# Mutating a minibinder against a PadR domain protein

The target was the transcription regulator PadR N-terminal domain-containing protein from unclassified Candidatus Micrarchaeota.

Target sequence: MVNSVAAKKGCCPKKHGAKFLSLFLIWRLARSPMHAYALMGEIRELAISPCKPSTIYVILDALEKRGLIRGRLRMHGKRARKTYATTSEGKALFKKIKKDKIKGLIREFIGALL

Starting binder sequence: SVEDMSPEEKKAERKRLTRKIRKQVEVLRELLFENVRDGDLSESDVNELAELYAKKALNALKKYAVSKKDVKEAKRIAKKAERRLKNVVKEAKQ

Predicted structure:
């Protein structure tokens, strides 16, 4: 499970907050594809944690290696930007989790906010 | 530390926190709406979660309050957030 990767120091203040960040990314990227830098902006604005950018990239890489999200390089001017989207497998995993545990997961999300 | 913050710094932090609360409410509304629509959350669940968030929002804003006026404003912001989250139930039924 990718939940423990985000538990490393420097980003998320609590182990459960790190676990939720992975699930948040799966949910968010299922709604619309996003570049990594845009995701970091949203996470910072949401104040889930004053995360280092390196921590977010570690989580994204772990999710991609497990087939839950997919990144594709696209050129935007001079820069190659990786756009992420949740895969069918990622959507199925989230759907299974939410069906059984969504109230508790949202309670944990609220605990990681503020 | 908060103890070392000037009143001006506390005010700036309350404004930053208020913007943060608005954004968090937007995301929470989306999560709640989807799950009410899909039948995974009841109205009672939404009410419970909204009240939990409002309590946390109030406590966070009160941490930077300087006066009784600031506490009253924090209560208003938290209550507004709570209502916006609870309104999801009506929206999901439409």
């Amino acid at each position: 499970m990718v939940n423990s990767v985000a538990a490393k120091k420097g980003c998320c203040p609590k182990k459960h907050g790190a676990k939720f960040l992975s699930l948040f990314l799966i949910w968010r990227l299922a709604r619309s594809p996003m570049h990594a830098y845009a995701l970091m902006g949203e996470i910072r604005e949401l104040a889930i944690s004053p995360c280092k950018p390196s921590t977010i990239y570690v989580i994204l890489d772990a999710l991609e290696k497990r087939g839950l999200i997919r990144g594709r390089l696209r050129m935007h001017g001079k820069r190659a930007r990786k756009t992420y989207a949740t895969t069918s497998e990622g959507k199925a995993l989230f759907k299974k989790i939410k069906k059984d545990k969504i109230k508790g997961l949202i309670r944990e999300f609220i605990g990681a906010l503020l | 530390s908060v103890e070392d913050m000037s009143p001006e710094e506390k005010k700036a932090e309350r404004k930053r926190l208020t913007r943060k609360i608005r954004k968090q409410v937007e995301v929470l509304r989306e999560l709640l709406f989807e799950n009410v629509r899909d039948g995974d959350l009841s109205e009672s669940d939404v009410n419970e979660l909204a009240e939990l968030y409002a309590k946390k929002a109030l406590n966070a804003l009160k941490k930077y309050a300087v006066s009784k006026k600031d506490v009253k404003e924090a209560k208003r912001i938290a209550k507004k957030a709570e209502r916006r989250l609870k309104n999801v139930v009506k929206e999901a039924k439409q």

All structures and binding effects described here were computed, and none was tested by experiment.

Mutant 1. The binder carrying p.Asp40Gln + p.Leu49Ala was compared with the starting design, and its predicted binding was equivalent. Binder loop residue 40 lost its salt bridge to target Lys98. In helix 2, the small alanine only grazed target Ile106 and Ile110, against which leucine had packed. The contacts did not explain why these losses were tolerated, and the starting design was kept.

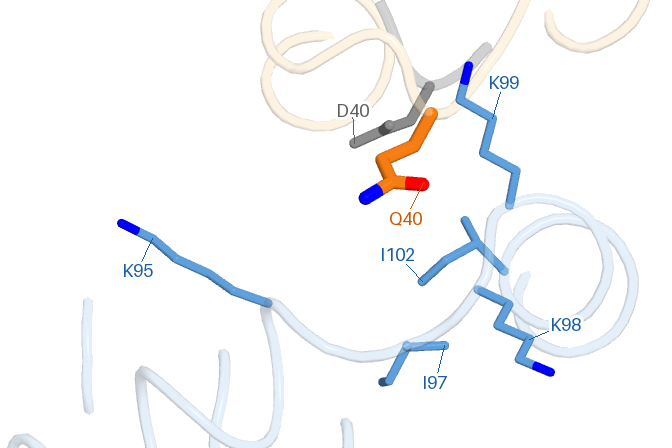
The p.Asp40Gln site, with the old side chain in gray, the new one in orange, and target residues including Lys98, Lys99 and Ile102 in blue. Only one of the repeated predictions is pictured each time, with dashes for its possible hydrogen bonds; some don't hold up in repeat predictions, and the text doesn't count them.

Mutant 2. For p.Asn35Trp + p.Tyr53Asn, the computed verdict was unfavorable. In binder helix 1, tryptophan added packing against target Phe94 and Ile106 but gave up a hydrogen bond to Lys98. In helix 2, asparagine retained target Ile110 and lost Leu114. Either mutation could have been responsible, and both were dropped.

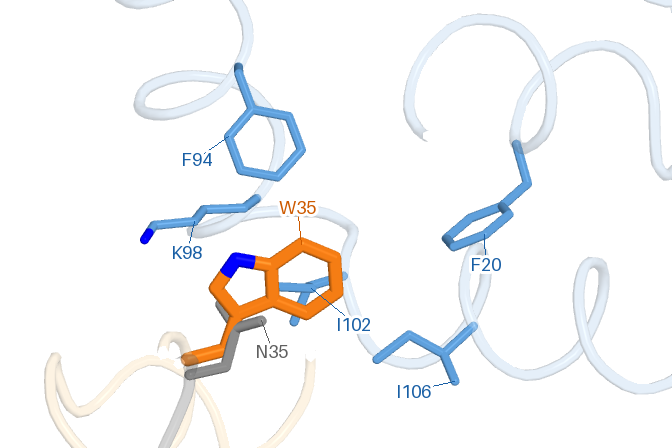
The p.Asn35Trp site with target Phe20, Phe94, Lys98, Ile102 and Ile106.

Mutant 3. The result for p.Asp45Tyr + p.Glu48His was that modeled binding held steady. Binder helix 2 lost its salt bridges to target Lys103 and Arg107, but the tyrosine lay against Lys103 and hydrogen-bonded to its backbone, which may have compensated. The pair was not adopted.

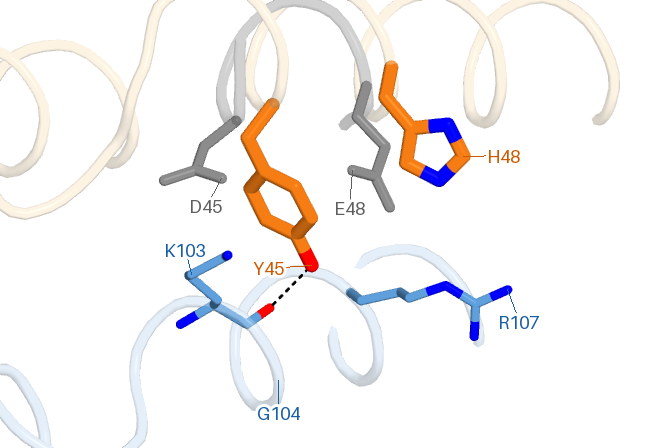
The p.Asp45Tyr + p.Glu48His sites with target Lys103, Gly104 and Arg107.

Mutant 4. The prediction for p.Arg19Lys + p.Gln24Asp was probably no real difference in affinity. Binder position 19 had no lasting target contact with either side chain. Binder Gln24 had hydrogen-bonded to the backbone of target Leu46 and rested against Leu46, Leu113 and Leu114; the shorter aspartate kept only Leu113. New contacts elsewhere may have offset this. The starting design remained in place.

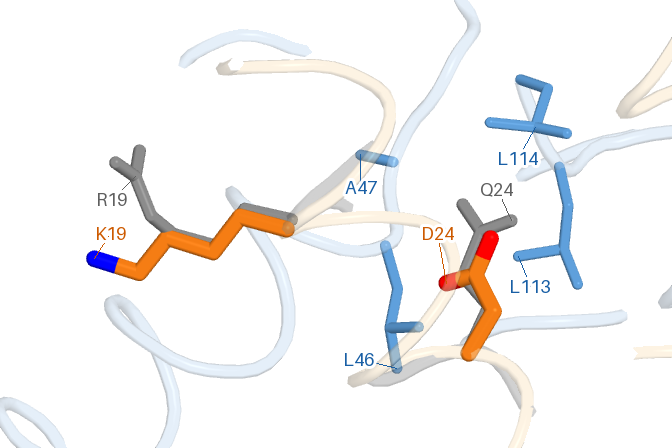
The p.Arg19Lys + p.Gln24Asp sites with target Leu46, Ala47, Leu113 and Leu114.

Mutant 5. With p.Gln24Glu + p.Leu32Tyr + p.Glu34Met, predicted binding stayed where it was. Binder positions 24 and 34 lost their hydrogen bonds to the target's Leu46 backbone and Trp27, respectively, and position 32 now only brushed target Ile106. Those bonds appeared dispensable in this setting, but the mutations were not kept.

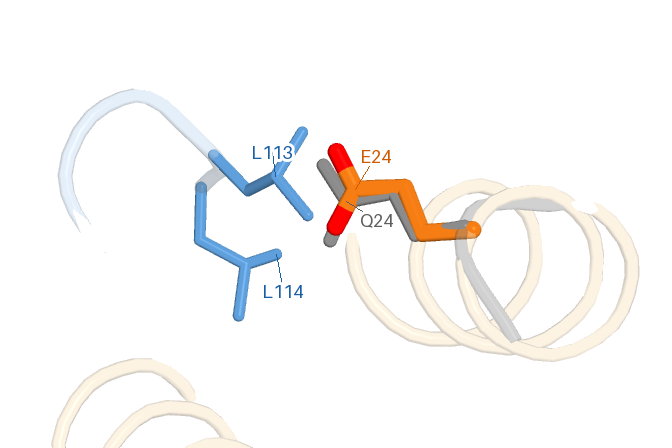
The p.Gln24Glu site with target Leu113 and Leu114, the old binder superimposed on the new pose.

Mutant 6. When p.Glu30Tyr + p.Leu31Ile + p.Glu34Ile was set against the best design so far, computed binding was comparable. Binder position 30 lost its salt bridge to target Arg31, and position 34 its hydrogen bond to Trp27. Binder residue 31 shifted from target Trp27 and Phe109 to Phe20 and Ile106, perhaps a fair exchange of hydrophobic partners. Nothing was carried forward.

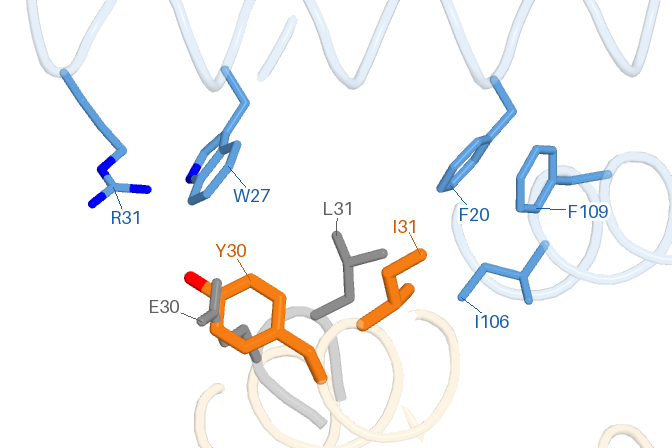
The p.Glu30Tyr + p.Leu31Ile sites with target Phe20, Trp27, Arg31, Ile106 and Phe109.

Mutant 7. For p.Leu31Lys + p.Leu41Lys, the predicted verdict was strongly unfavorable. Binder Leu31 had rested on target Trp27 and Phe109, and binder Leu41 on target Ile102 and Lys103. The mutant could not be placed reliably and was discarded. A likely cause was the cost of burying positive charge against a hydrophobic surface bordered by lysines.

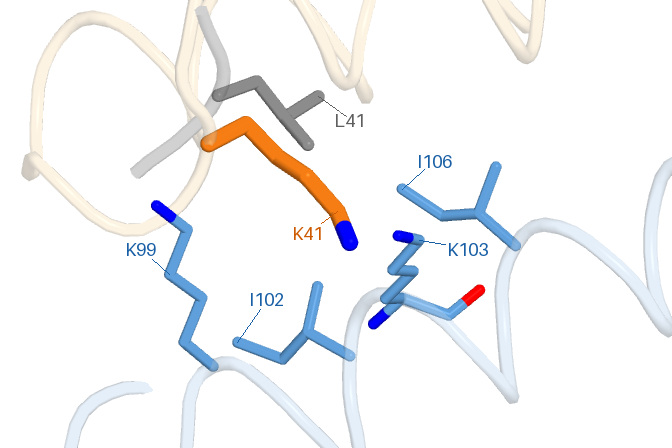
The p.Leu41Lys site with target Lys99, Ile102, Lys103 and Ile106.

Mutant 8. The result for p.Gln24Tyr + p.Asp45Gln was that modeled binding deteriorated sharply. No dependable complex emerged, and the pair was rejected. Tyrosine may have been too bulky between target Leu46, Leu113 and Leu114. Binder position 45 also lost the charge that paired with target Lys103, although mutant 3 had tolerated that loss.

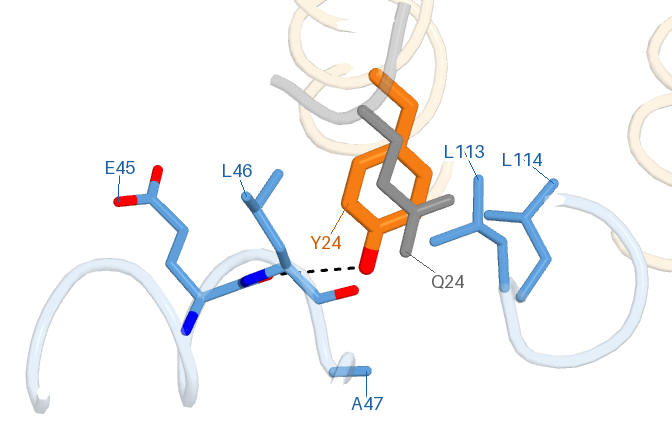
The p.Gln24Tyr site with target Glu45, Leu46, Ala47, Leu113 and Leu114.

Mutant 9. The estimate for p.Asp40Tyr + p.Tyr53Arg was probably unchanged affinity. Binder Tyr40 replaced a salt bridge with packing along target Lys98 and Lys99. Binder Arg53 held target Ile110 but lost Leu114, suggesting that the same loss did not by itself explain mutant 2. Neither mutation was retained.

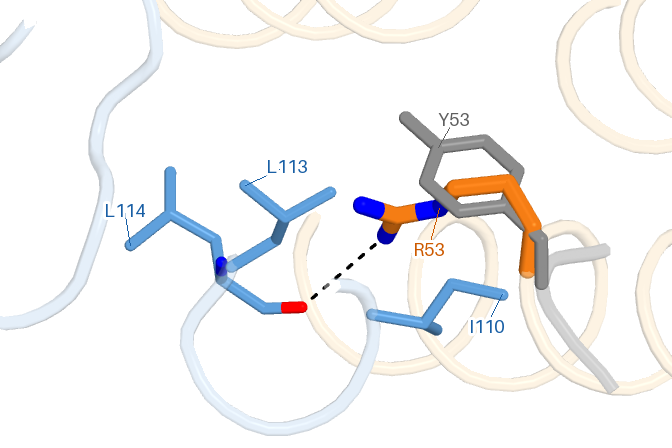
The p.Tyr53Arg site with target Ile110, Leu113 and Leu114.

Mutant 10. With p.Leu28Val + p.Leu31Trp + p.Asp40Tyr, predicted binding got worse. Binder Val28 kept target Phe109 but no longer reached Ile110 or Leu113. Binder Trp31 spread across target Phe20, Trp27, Phe94, Ile102 and Ile106, while binder Tyr40 packed as in mutant 9. Lost packing at 28 or excess bulk at 31 could have been the cause, and the mutant was set aside.

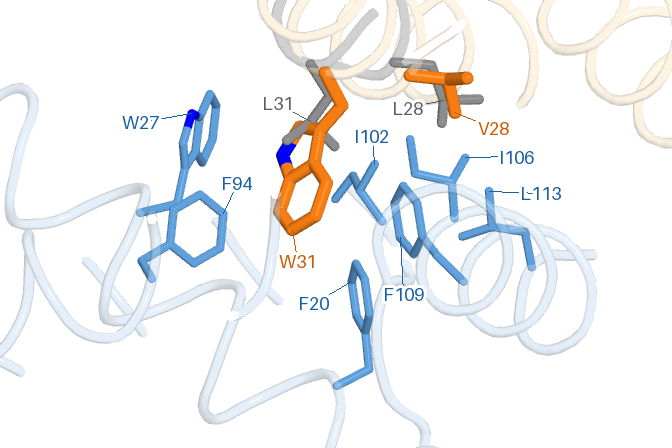
The p.Leu28Val + p.Leu31Trp sites with target residues including Trp27, Phe94, Phe109 and Leu113.

Mutant 11. The p.Lys23Glu + p.Asn35Lys mutant was compared with the best design so far, still the original, and its predicted binding was better. Binder Lys35 exchanged a hydrogen bond to target Lys98 for bonds to the backbone of Phe94 and Ile97, while packing against Phe94 and Ile102. Lysine suits such a site because its long carbon chain ends in an amine that can reach backbone carbonyls. It was the likelier contributor, since binder Glu23 sat near the like charge of target Glu45. Both mutations were carried forward.

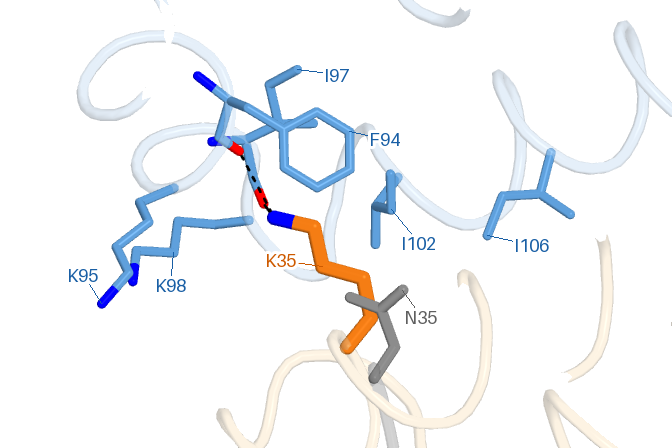
The p.Asn35Lys site with target residues including Phe94, Ile97, Lys98 and Ile102.

Mutant 12. For p.Lys20Phe + p.Leu31Tyr + p.Glu34Met, the computed verdict was heavily unfavorable. Binder Lys20 had touched target Ala47, binder Glu34 had bonded to target Trp27, and binder Leu31 had nestled among target Trp27, Phe94, Ile106 and Phe109. A larger ring with a polar hydroxyl may have fitted that pocket poorly, but without a trustworthy pose the cause stayed open. The mutant was dropped.

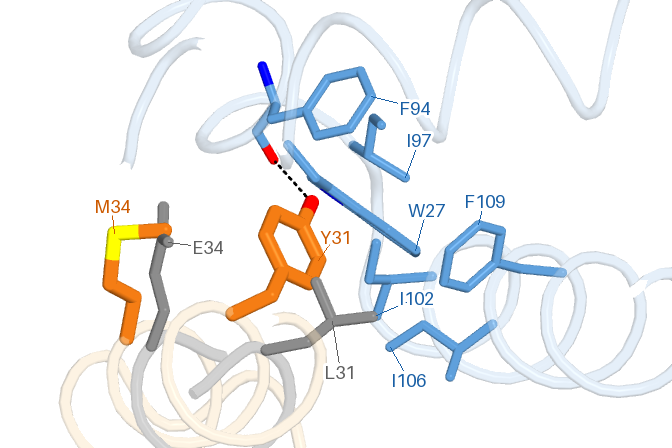
The p.Leu31Tyr + p.Glu34Met sites with target residues including Trp27, Phe94, Ile106 and Phe109.

Mutant 13. The result for p.Gln24Ser + p.Tyr53Phe + p.Lys69Glu was that expected binding deteriorated. Binder Ser24 lost target Leu46 and Leu114, binder Phe53 lost target Leu113, and position 69 in helix 3 had no persistent contact. Mutant 4 had tolerated similar losses at 24, so these alone did not explain the decline. The mutations were rejected.

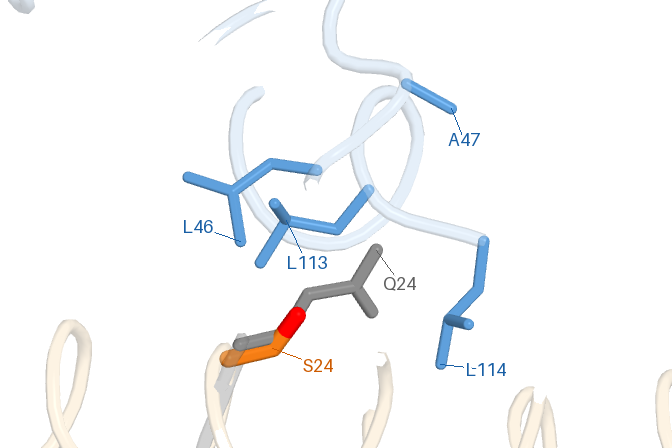
The p.Gln24Ser site with target Leu46, Ala47, Leu113 and Leu114.

Mutant 14. The prediction for p.Thr18Ile + p.Ser42Asp was a probable gain in affinity. Neither binder position had engaged the target consistently, but Asp42 in the loop now formed a salt bridge with target Lys99. Binder Ile18 stayed out of contact, although nearby Lys20 gained hydrogen bonds to the backbone of target Arg44, Glu45 and Ala47. The charge pair was a plausible cause, and an indirect effect of position 18 remained possible. This became the best design so far.

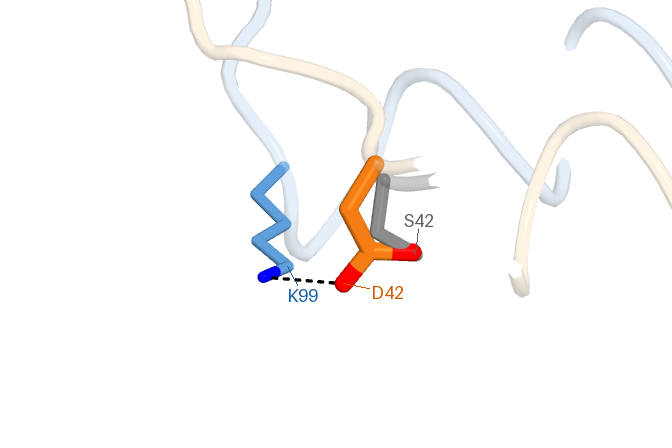
The p.Ser42Asp site with target Lys99.

Mutant 15. With p.Gln24Ser + p.Lys35Phe + p.Ala92Val, modeled binding got much worse. Binder Ser24 lost hydrogen bonds to the backbone of target Leu46 and Leu113. Binder Phe35 preserved hydrophobic packing but could not bond to the backbone of target Phe94 and Ile97, and binder position 92 stayed off the interface. Removing polar anchors at both sites probably did the damage. The mutant was discarded.

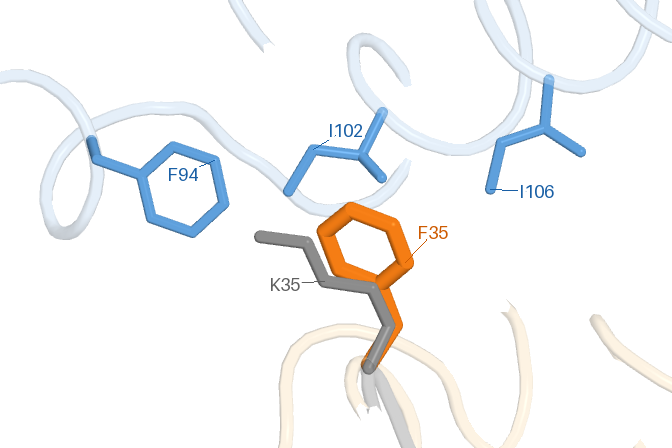
The p.Lys35Phe site with target Phe94, Ile102 and Ile106, the old binder superimposed on the new pose.

Mutant 16. When p.Glu23Lys + p.Arg29Lys + p.Ile77Leu was weighed against the best design so far, predicted binding was better. Binder Glu23 had only skimmed target Glu45 and Leu46, whereas the restored lysine packed against Glu45. Binder positions 29 and 77 made no stable target contact, so relief of charge repulsion was the simplest explanation, though it was not isolated. All three mutations were kept.

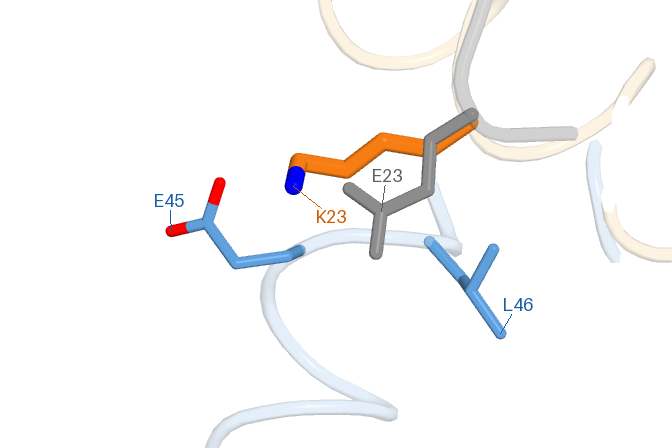
The p.Glu23Lys site with target Glu45 and Leu46.

The best design overall was mutant 16, which differed from the start by p.Thr18Ile + p.Arg29Lys + p.Asn35Lys + p.Ser42Asp + p.Ile77Leu. Its interface was modeled with confidence, and its predicted binding was far better than that of the starting design.

Final binder sequence: SVEDMSPEEKKAERKRLIRKIRKQVEVLKELLFEKVRDGDLDESDVNELAELYAKKALNALKKYAVSKKDVKEAKRLAKKAERRLKNVVKEAKQ

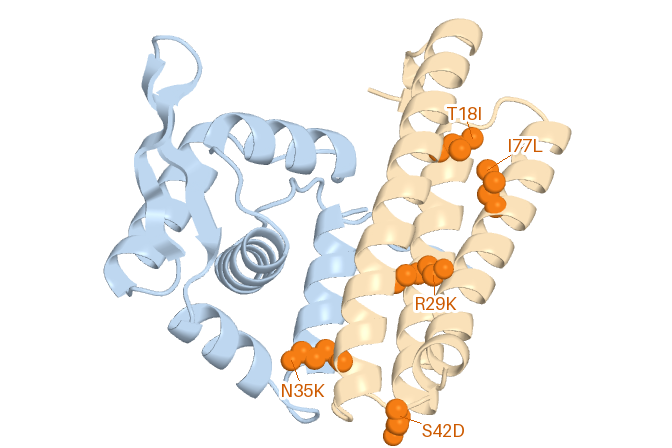
The final complex, with the target in pale blue, the binder in pale orange, and side chains that differ from the start as orange spheres.

The predictions favored a hydrophobic center, with binder Val27, Leu28, Leu31, Leu41 and Tyr53 covering target Trp27, Phe94, Ile102, Ile106, Phe109, Ile110, Leu113 and Leu114. Around it they favored long hydrogen-bond donors that reached the target backbone, namely binder Lys20, Gln24 and Lys35. At the rim they favored complementary charges, with binder Lys23 beside target Glu45 and binder Asp42 beside target Lys99. The binder's acidic residues at 30, 40, 45 and 48 appeared more replaceable.

The binder changes to avoid, all inferred from combined mutations, were lysine at 31 or 41, aromatic rings at 24, 31 or 35, serine at 24, and a shortened side chain at 28. In these models, the target was best served by aliphatic side chains on its hydrophobic patch and by polar groups matched to the backbone and charges around it.